Nanobody edits against an Agaricomycetes TUDOR domain protein

The target is the hypervirulence associated protein TUDOR domain-containing protein from Agaricomycetes.

Target sequence, possibly one domain of the protein: MEIMVEYKKGDHVEYRPIAKGSDNVSHSTGEITNVTEEGGQTKYTIRNDNTGKETTYQPPNIVGRT

Starting nanobody (VHH), numbered sequentially along the chain: EVQLLESGGGEVQPGGSLRLSCAASGFIFSIDSMSWYRQAPGKQREWVSVIYRNGGTLYAESVKGRFTISRDNAKNTLYLQMSSLRAEDTAVYYCTSLTRTDPGGYGLKDYWGQGTLVTVKP

The two are predicted to dock like this:
């Protein structure tokens, strides 16, 4: 059985945001609003549940669906 | 203390194969996603592959079909099987986990090992 990881627009996820100048970063939650391919690299745009800010992340930042 | 030690790099001819290993400690390996990154001279570090807790994998398009990420939770070891190597794969390869949290509830800073150099001869 093959497990496929497929995050798509509309998924609600836990993720690790990019922290400016900080040694410690908490996970956040949000909704994926866009999935793009840029230079052969998958990117996810996620709208933060608390702030509503959309930021684009690489796949390793995703923890999983919530 | 988190420790990440990459190994298995070396010189190889185009079309060759290498298997990289990453020995990990200081966190609960089996519940975190693990990823490989690489950095070629003069370029920014880029992600190569990720393996998630449930075993799902994703690859950068440039390596899809040639590289295979895997993990052995009993040995706390992450692997990257590289085949059909090309000159553009020359880089220092790093493993990491971006999703783990310190036991005190704080997020973790990014930990990077020294990496392992892969050189694909022209």
């Amino acid at each position: 059985m093959e497990i496929m990881v497929e995050y798509k627009k509309g998924d609600h996820v836990e993720y690790r945001p990019i922290a400016k100048g900080s040694d410690n970063v908490s996970h956040s939650t949000g909704e994926i609003t866009n999935v793009t391919e840029e230079g052969g690299q998958t990117k996810y745009t996620i709208r933060n549940d608390n702030t509503g800010k959309e930021t684009t992340y690489q796949p390793p930042n995703i923890v999983g669906r919530t | 203390e988190v420790q990440l030690l990459e190994s298995g790099g070396g010189e190889v001819q185009p079309g060759g194969s290498l298997r990289l290993s990453c020995a990990a400690s200081g966190f609960i390996f089996s519940i975190d996603s693990m990823s490989w990154y690489r950095q070629a001279p003069g370029k920014q570090r880029e992600w190569v592959s990720v393996i998630y807790r449930n075993g799902g994998t994703l690859y950068a398009e440039s390596v899809k079909g040639r590289f295979t990420i895997s993990r052995d939770n009993a040995k706390n070891t992450l692997y990257l099987q590289m085949s059909s190597l090309r000159a553009e794969d020359t880089a220092v390869y790093y493993c990491t986990s971006l999703t783990r949290t310190d036991p005190g509830g704080y997020g973790l800073k990014d930990y990077w090992g020294q990496g392992t150099l892969v050189t694909v001869k022209p």

The structures here are computed, and every effect on binding is a prediction drawn from them, not a measurement.

The first variant applies Y52F+D102N to the starting nanobody, which serves as the baseline. Y52 in CDR2 rests against target V5, Y7 and I62 and hydrogen bonds to the backbone of target P59, while D102 in CDR3 has no stable contact. The pair underperforms by a wide margin in silico. No reliable pose emerges, so new contacts cannot be read. Phenylalanine keeps the ring but lacks the hydroxyl, making loss of the hydrogen bond a plausible cause, though D102N may contribute.

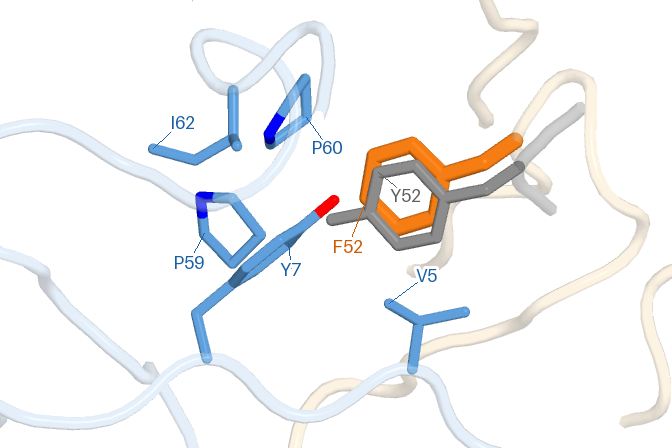
Y52F, with the old side chain in gray, the new one in orange, and target V5, Y7, P59, P60 and I62 in blue. These views use one predicted model apiece and draw its polar contacts as dashes; the text goes by what most predictions agree on, which may be fewer bonds.

N54R+L98Y changes a CDR2 residue that grazes target I3 and V5 and a CDR3 residue with a backbone hydrogen bond to target R16. The calculation disfavors it and gives no dependable placement. Both side chains grow, so crowding is one possibility.

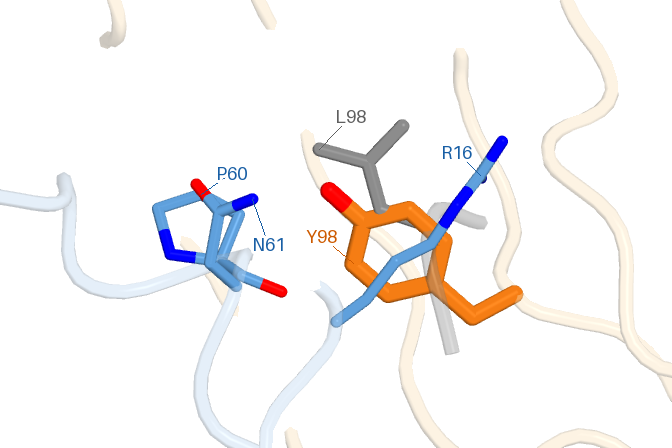
L98Y overlaid on the baseline pose, near target R16, P60 and N61.

In S33L+S97I, the CDR1 residue S33 only brushes target P60, and S97 in CDR3 has no lasting contact. The variant comes out about level with the baseline and is not kept. L33 lightly touches target R16, P60, I62 and V63, and I97 stays unengaged. Contacts appear elsewhere with target K20, V25 and H27, but binder S35 loses its packing against target P60 and binder L108 its hydrogen bond to target R16. The gains and losses may cancel.

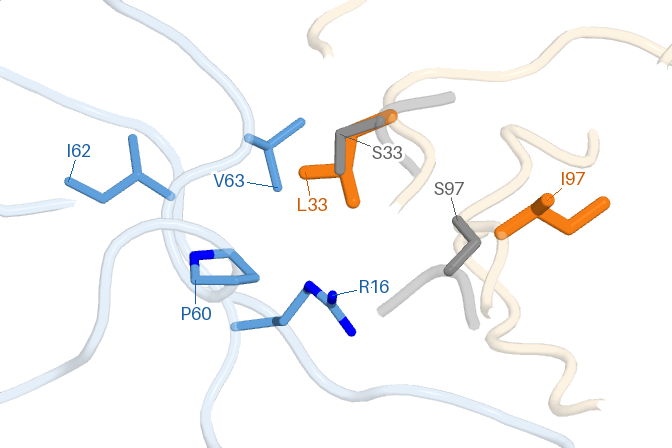
S33L+S97I with target R16, P60, I62 and V63.

Y52L+K109R replaces the tyrosine lying against target V5, Y7 and I62, along with a CDR3 lysine that contacts target D23. It is strongly disfavored by the calculation, and its pose is uncertain. Arginine preserves the positive charge, whereas leucine gives up both ring and hydroxyl, so Y52L is the likelier cause.

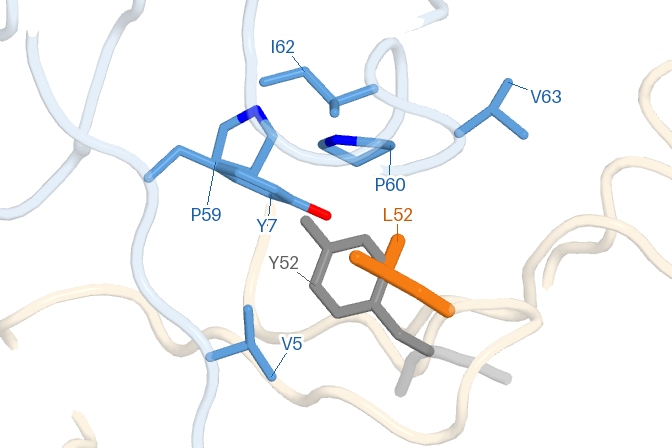
Y52L among target V5, Y7, P59 and I62.

G107I+K109P alters two CDR3 residues: G107 pairs backbone to backbone with target V25, and K109 lies against target D23. This variant underperforms in silico, with no trustworthy pose. A branched residue in place of glycine and a rigid proline both restrict the backbone, which could keep the loop from following the target.

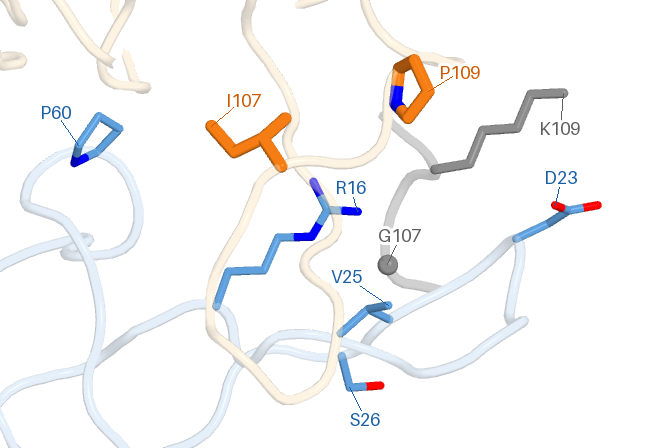
G107I+K109P placed on the baseline pose, beside target R16, D23, V25 and S26.

L98Y+L108F puts aromatics in place of two CDR3 leucines, each with a backbone hydrogen bond to target R16. The calculation disfavors the pair and leaves its contacts unresolved. Backbone bonds do not require leucine, but larger rings might shift the main chain that makes them.

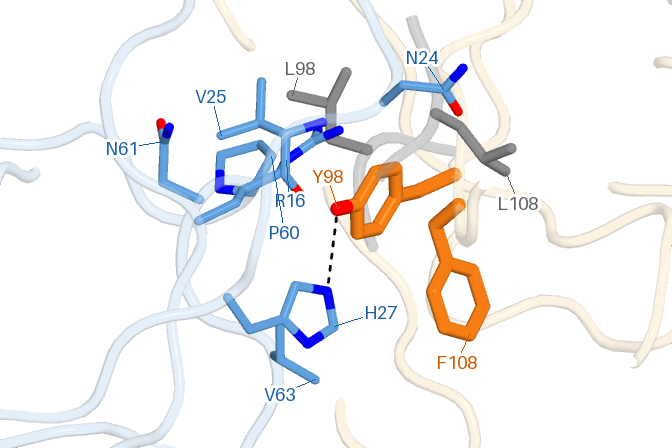
L98Y+L108F with target R16, V25, H27 and N61.

G105K+L108F combines an edit at a CDR3 glycine that has no steady contact with the same replacement of the leucine bonded to target R16. It underperforms the baseline in silico and cannot be placed reliably. L108F is now common to two losses, which suggests a poor fit for the ring without isolating it.

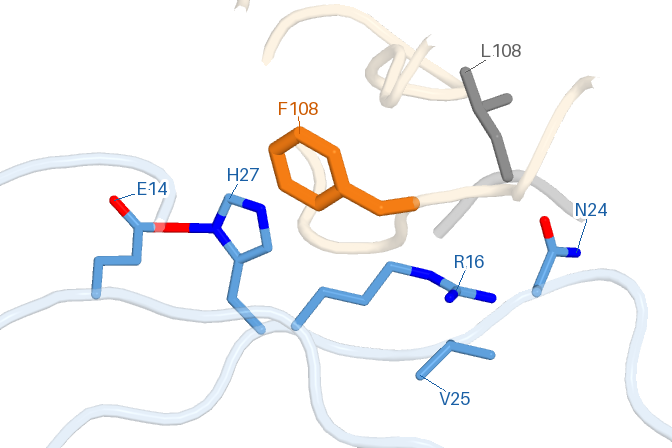
L108F near target E14, R16, N24, V25 and H27.

Y52R+G105A exchanges the tyrosine bonded to target P59 and the unengaged G105. The variant underperforms heavily in silico. Its pose is unsettled, but a flexible, charged arginine seems ill suited to the largely nonpolar patch of target V5, Y7 and I62.

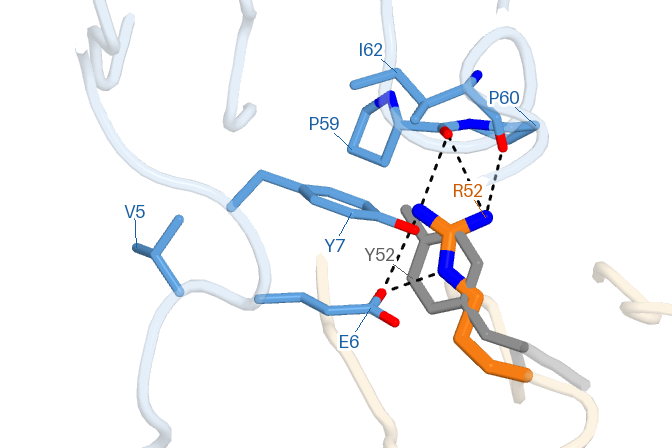
Y52R with target V5, E6, Y7, P59 and I62.

In N54L+Y106H, N54 skims target I3 and V5, and Y106 in CDR3 leans on target N24. The result is disfavored by the calculation. With no credible pose, the contacts do not explain which edit matters.

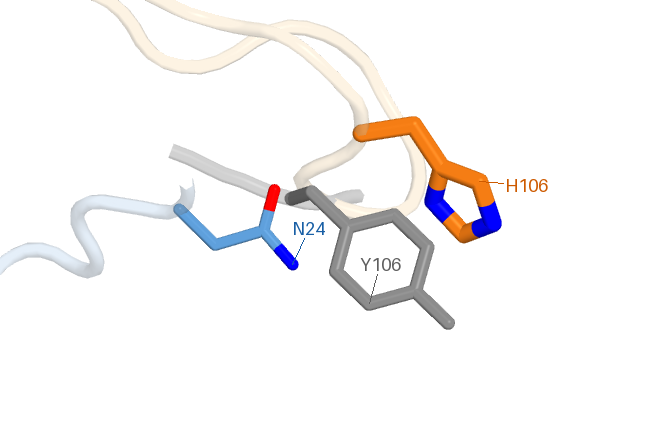
Y106H beside target N24.

V50G+G105T changes the CDR2 valine that sits against target P60, together with the contact-free G105. The calculation strongly disfavors it and finds no firm arrangement. Removing the valine side chain probably leaves a gap beside the proline ring, although threonine could also disturb CDR3.

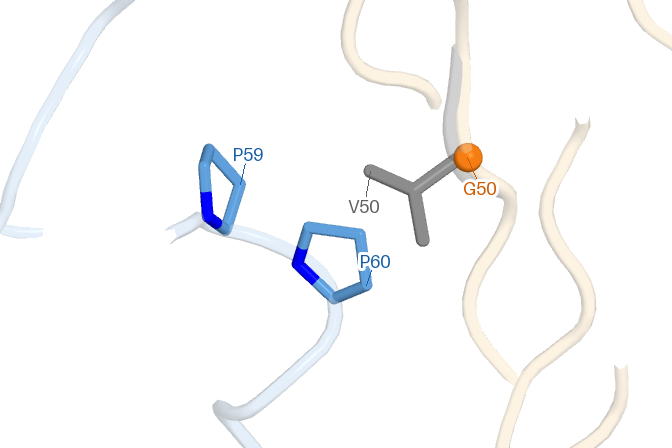
V50G superimposed on the baseline pose, with target P59 and P60.

Y52L+K109N again edits the tyrosine on the target's V5, Y7 and I62 patch and the lysine next to target D23. In silico it underperforms by a large margin, without a reliable pose. The loss is large whether position 109 keeps its charge or not, which points toward the shared Y52L.

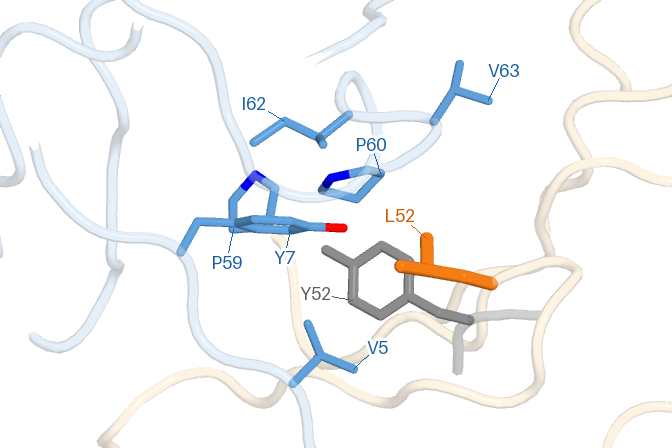
Y52L alongside target V5, Y7, P59, P60 and I62.

S35E+T101N involves S35 in CDR1, which sits against target P60, and T101 in CDR3, which just reaches target H27. It is heavily disfavored by the calculation, and no clear pose results. Glutamate may be too long for the space, and burying its charge beside a proline would be costly.

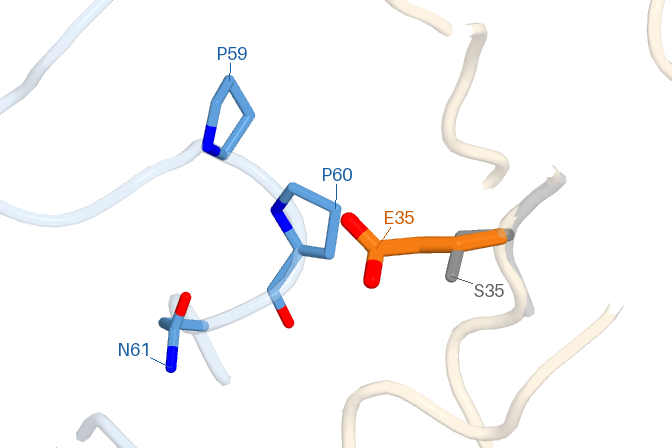
S35E laid over the baseline pose, near target P59, P60 and N61.

S33T+Y106L edits the serine that brushes target P60 and the tyrosine resting on target N24. The variant outperforms the baseline in silico, and both edits carry forward. T33 now packs against target P60 and hydrogen bonds to the backbone of target I62. L106 only grazes target H27, and binder L108 loses its hydrogen bond to target R16. Threonine adds a methyl group while keeping a hydroxyl, so it plausibly supplies the gain, though the edits are not tested separately.

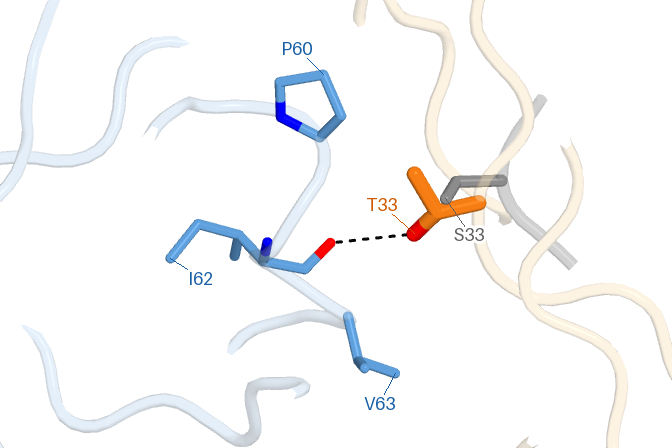
S33T with target P60, I62 and V63.

On this new baseline, S35M+G105S replaces the serine against target P60 and a glycine that now lightly touches target H27. The calculation disfavors it sharply, leaving the pose in doubt. Methionine is uncharged, so size alone may be a problem at position 35.

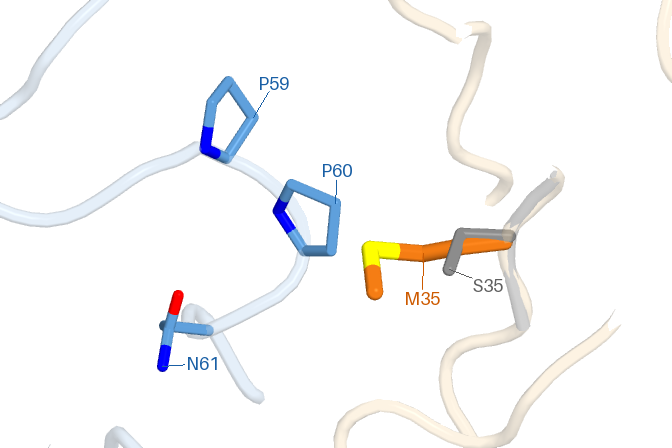
S35M set on the baseline pose, with target P59, P60 and N61.

L106Y+G107Y restores tyrosine where L106 grazes target H27 and adds another at G107, which has no steady contact in this baseline. It is favored by the calculation and becomes the baseline. Y106 lies against target H27 and pairs with its backbone, while Y107 covers target V25 and S26. Binder L98 also gains contact with target N61, and binder T101 packs against and hydrogen bonds to target N24. The two rings may add surface and help seat the whole loop, but their shares cannot be separated.

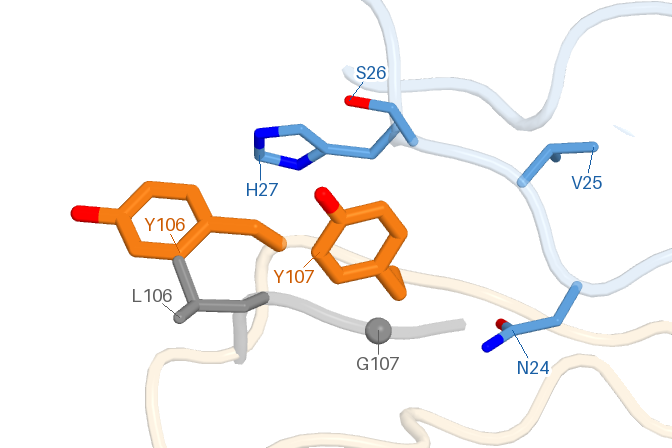
L106Y+G107Y along target N24, V25, S26 and H27.

S35D+V50L changes two residues that both press against target P60. The pair greatly underperforms in silico and yields no dependable pose. A buried carboxylate, a bulkier leucine or both could spoil the fit around the proline.

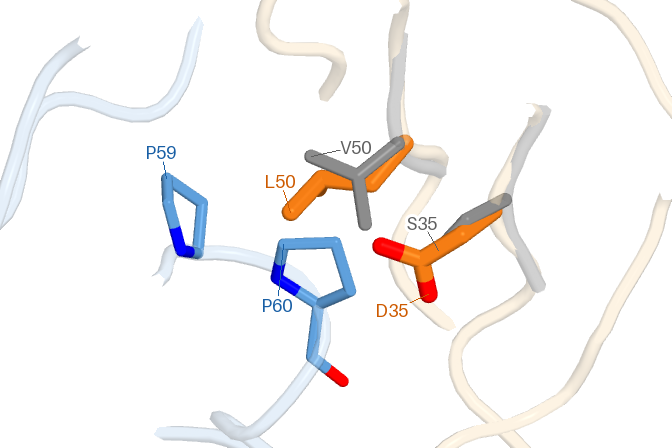
S35D+V50L overlaid on the baseline pose, with target P59 and P60.

G56I+G105A replaces two glycines with faint contacts, G56 in CDR2 to target V5 and G105 to target E14 and H27. The calculation disfavors this variant. I56 merely brushes target M4, and A105 target H27. Binder T101 loses its contacts with target N24, which may outweigh the relief of binder E61 no longer sitting near the like-charged target E37.

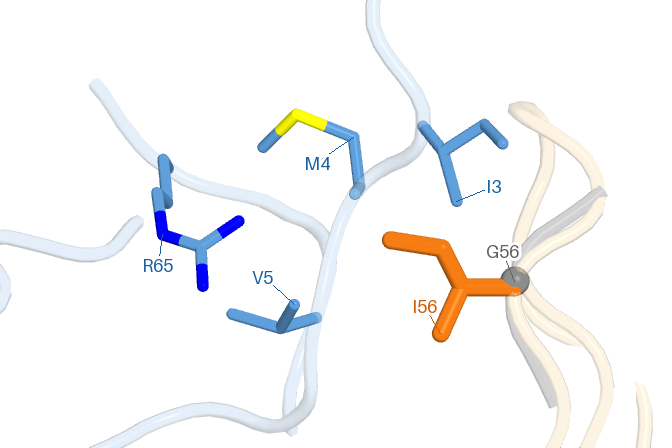
G56I near target I3, M4, V5 and R65.

In T57I+Y106R, T57 in CDR2 pairs backbone to backbone with target V5, and Y106 does the same with target H27 while packing against it. The variant underperforms markedly in silico. Both bonds disappear, leaving I57 in glancing contact with target E2 through V5, and R106 with target S26 and H27. Binder T101 also lets go of target N24. These losses probably exceed any benefit from binder L58 meeting target T42 and binder E61 parting from target E37.

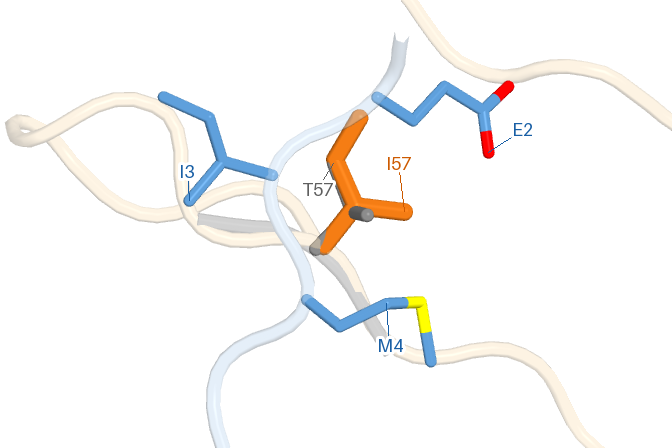
T57I beside target E2, I3 and M4.

S35M+T57Y edits the serine against target P60 and the threonine paired with target V5. It is strongly disfavored by the calculation, with no reliable placement. Crowding at position 35 fits again, but both replacements of T57 also accompany large losses, so either edit could be responsible.

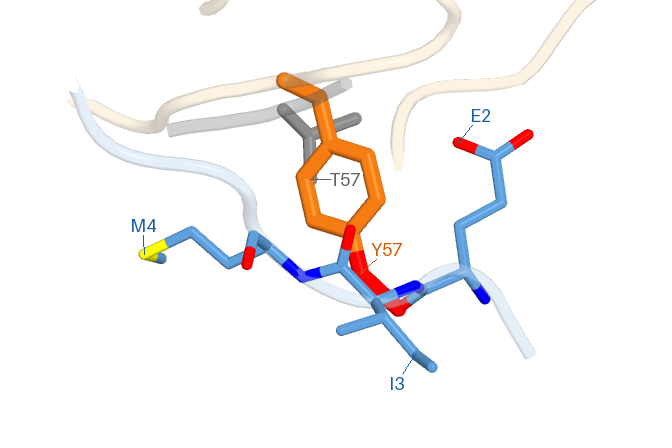
T57Y with target E2, I3 and M4.

The best design overall is the baseline produced by L106Y+G107Y. Because position 106 returns to tyrosine, it differs from the start only by S33T+G107Y. It far outperforms the start in silico, and its interface is predicted with confidence.

Final sequence: EVQLLESGGGEVQPGGSLRLSCAASGFIFSIDTMSWYRQAPGKQREWVSVIYRNGGTLYAESVKGRFTISRDNAKNTLYLQMSSLRAEDTAVYYCTSLTRTDPGGYYLKDYWGQGTLVTVKP

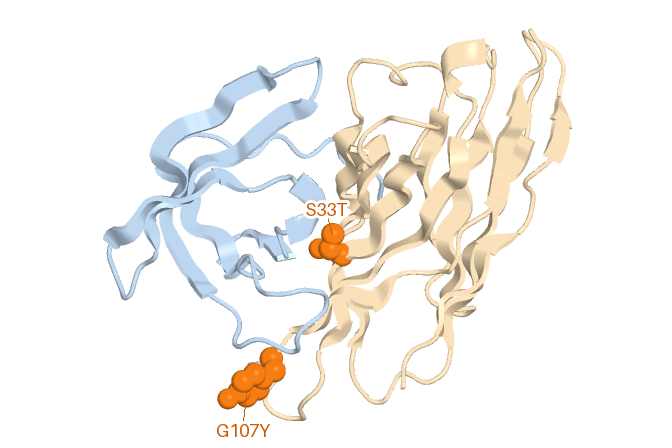
The final complex, with the target in pale blue, the binder in pale orange and the side chains of S33T+G107Y as orange spheres.

The predictions favor a binder that closely surrounds target P60, using T33, S35 and V50 together with framework Y37 and W47. Threonine appears to suit position 33 by packing and hydrogen bonding at once, position 35 appears to need a small, uncharged side chain, and position 50 a compact nonpolar one. Tyrosine is preferred at 52, with its ring against target Y7 and I62 and a hydrogen bond to target P59. Nearby, binder T57 pairs with the backbone of target V5.

In CDR3, the predictions favor tyrosines at 106 and 107 along target V25 to H27, and leucines at 98 and 108 against target R16. Polar contacts complete the modeled interface, including a salt bridge from binder R100 to target E14 and a hydrogen bond from binder T101 to target N24. The calculations argue most strongly against replacing Y52, enlarging or charging S35, resizing V50 or putting bulky nonpolar groups at 57, and more moderately against aromatics at 98 or 108 and the G107I+K109P pair. Every variant carries two edits, so each single-position preference remains an inference.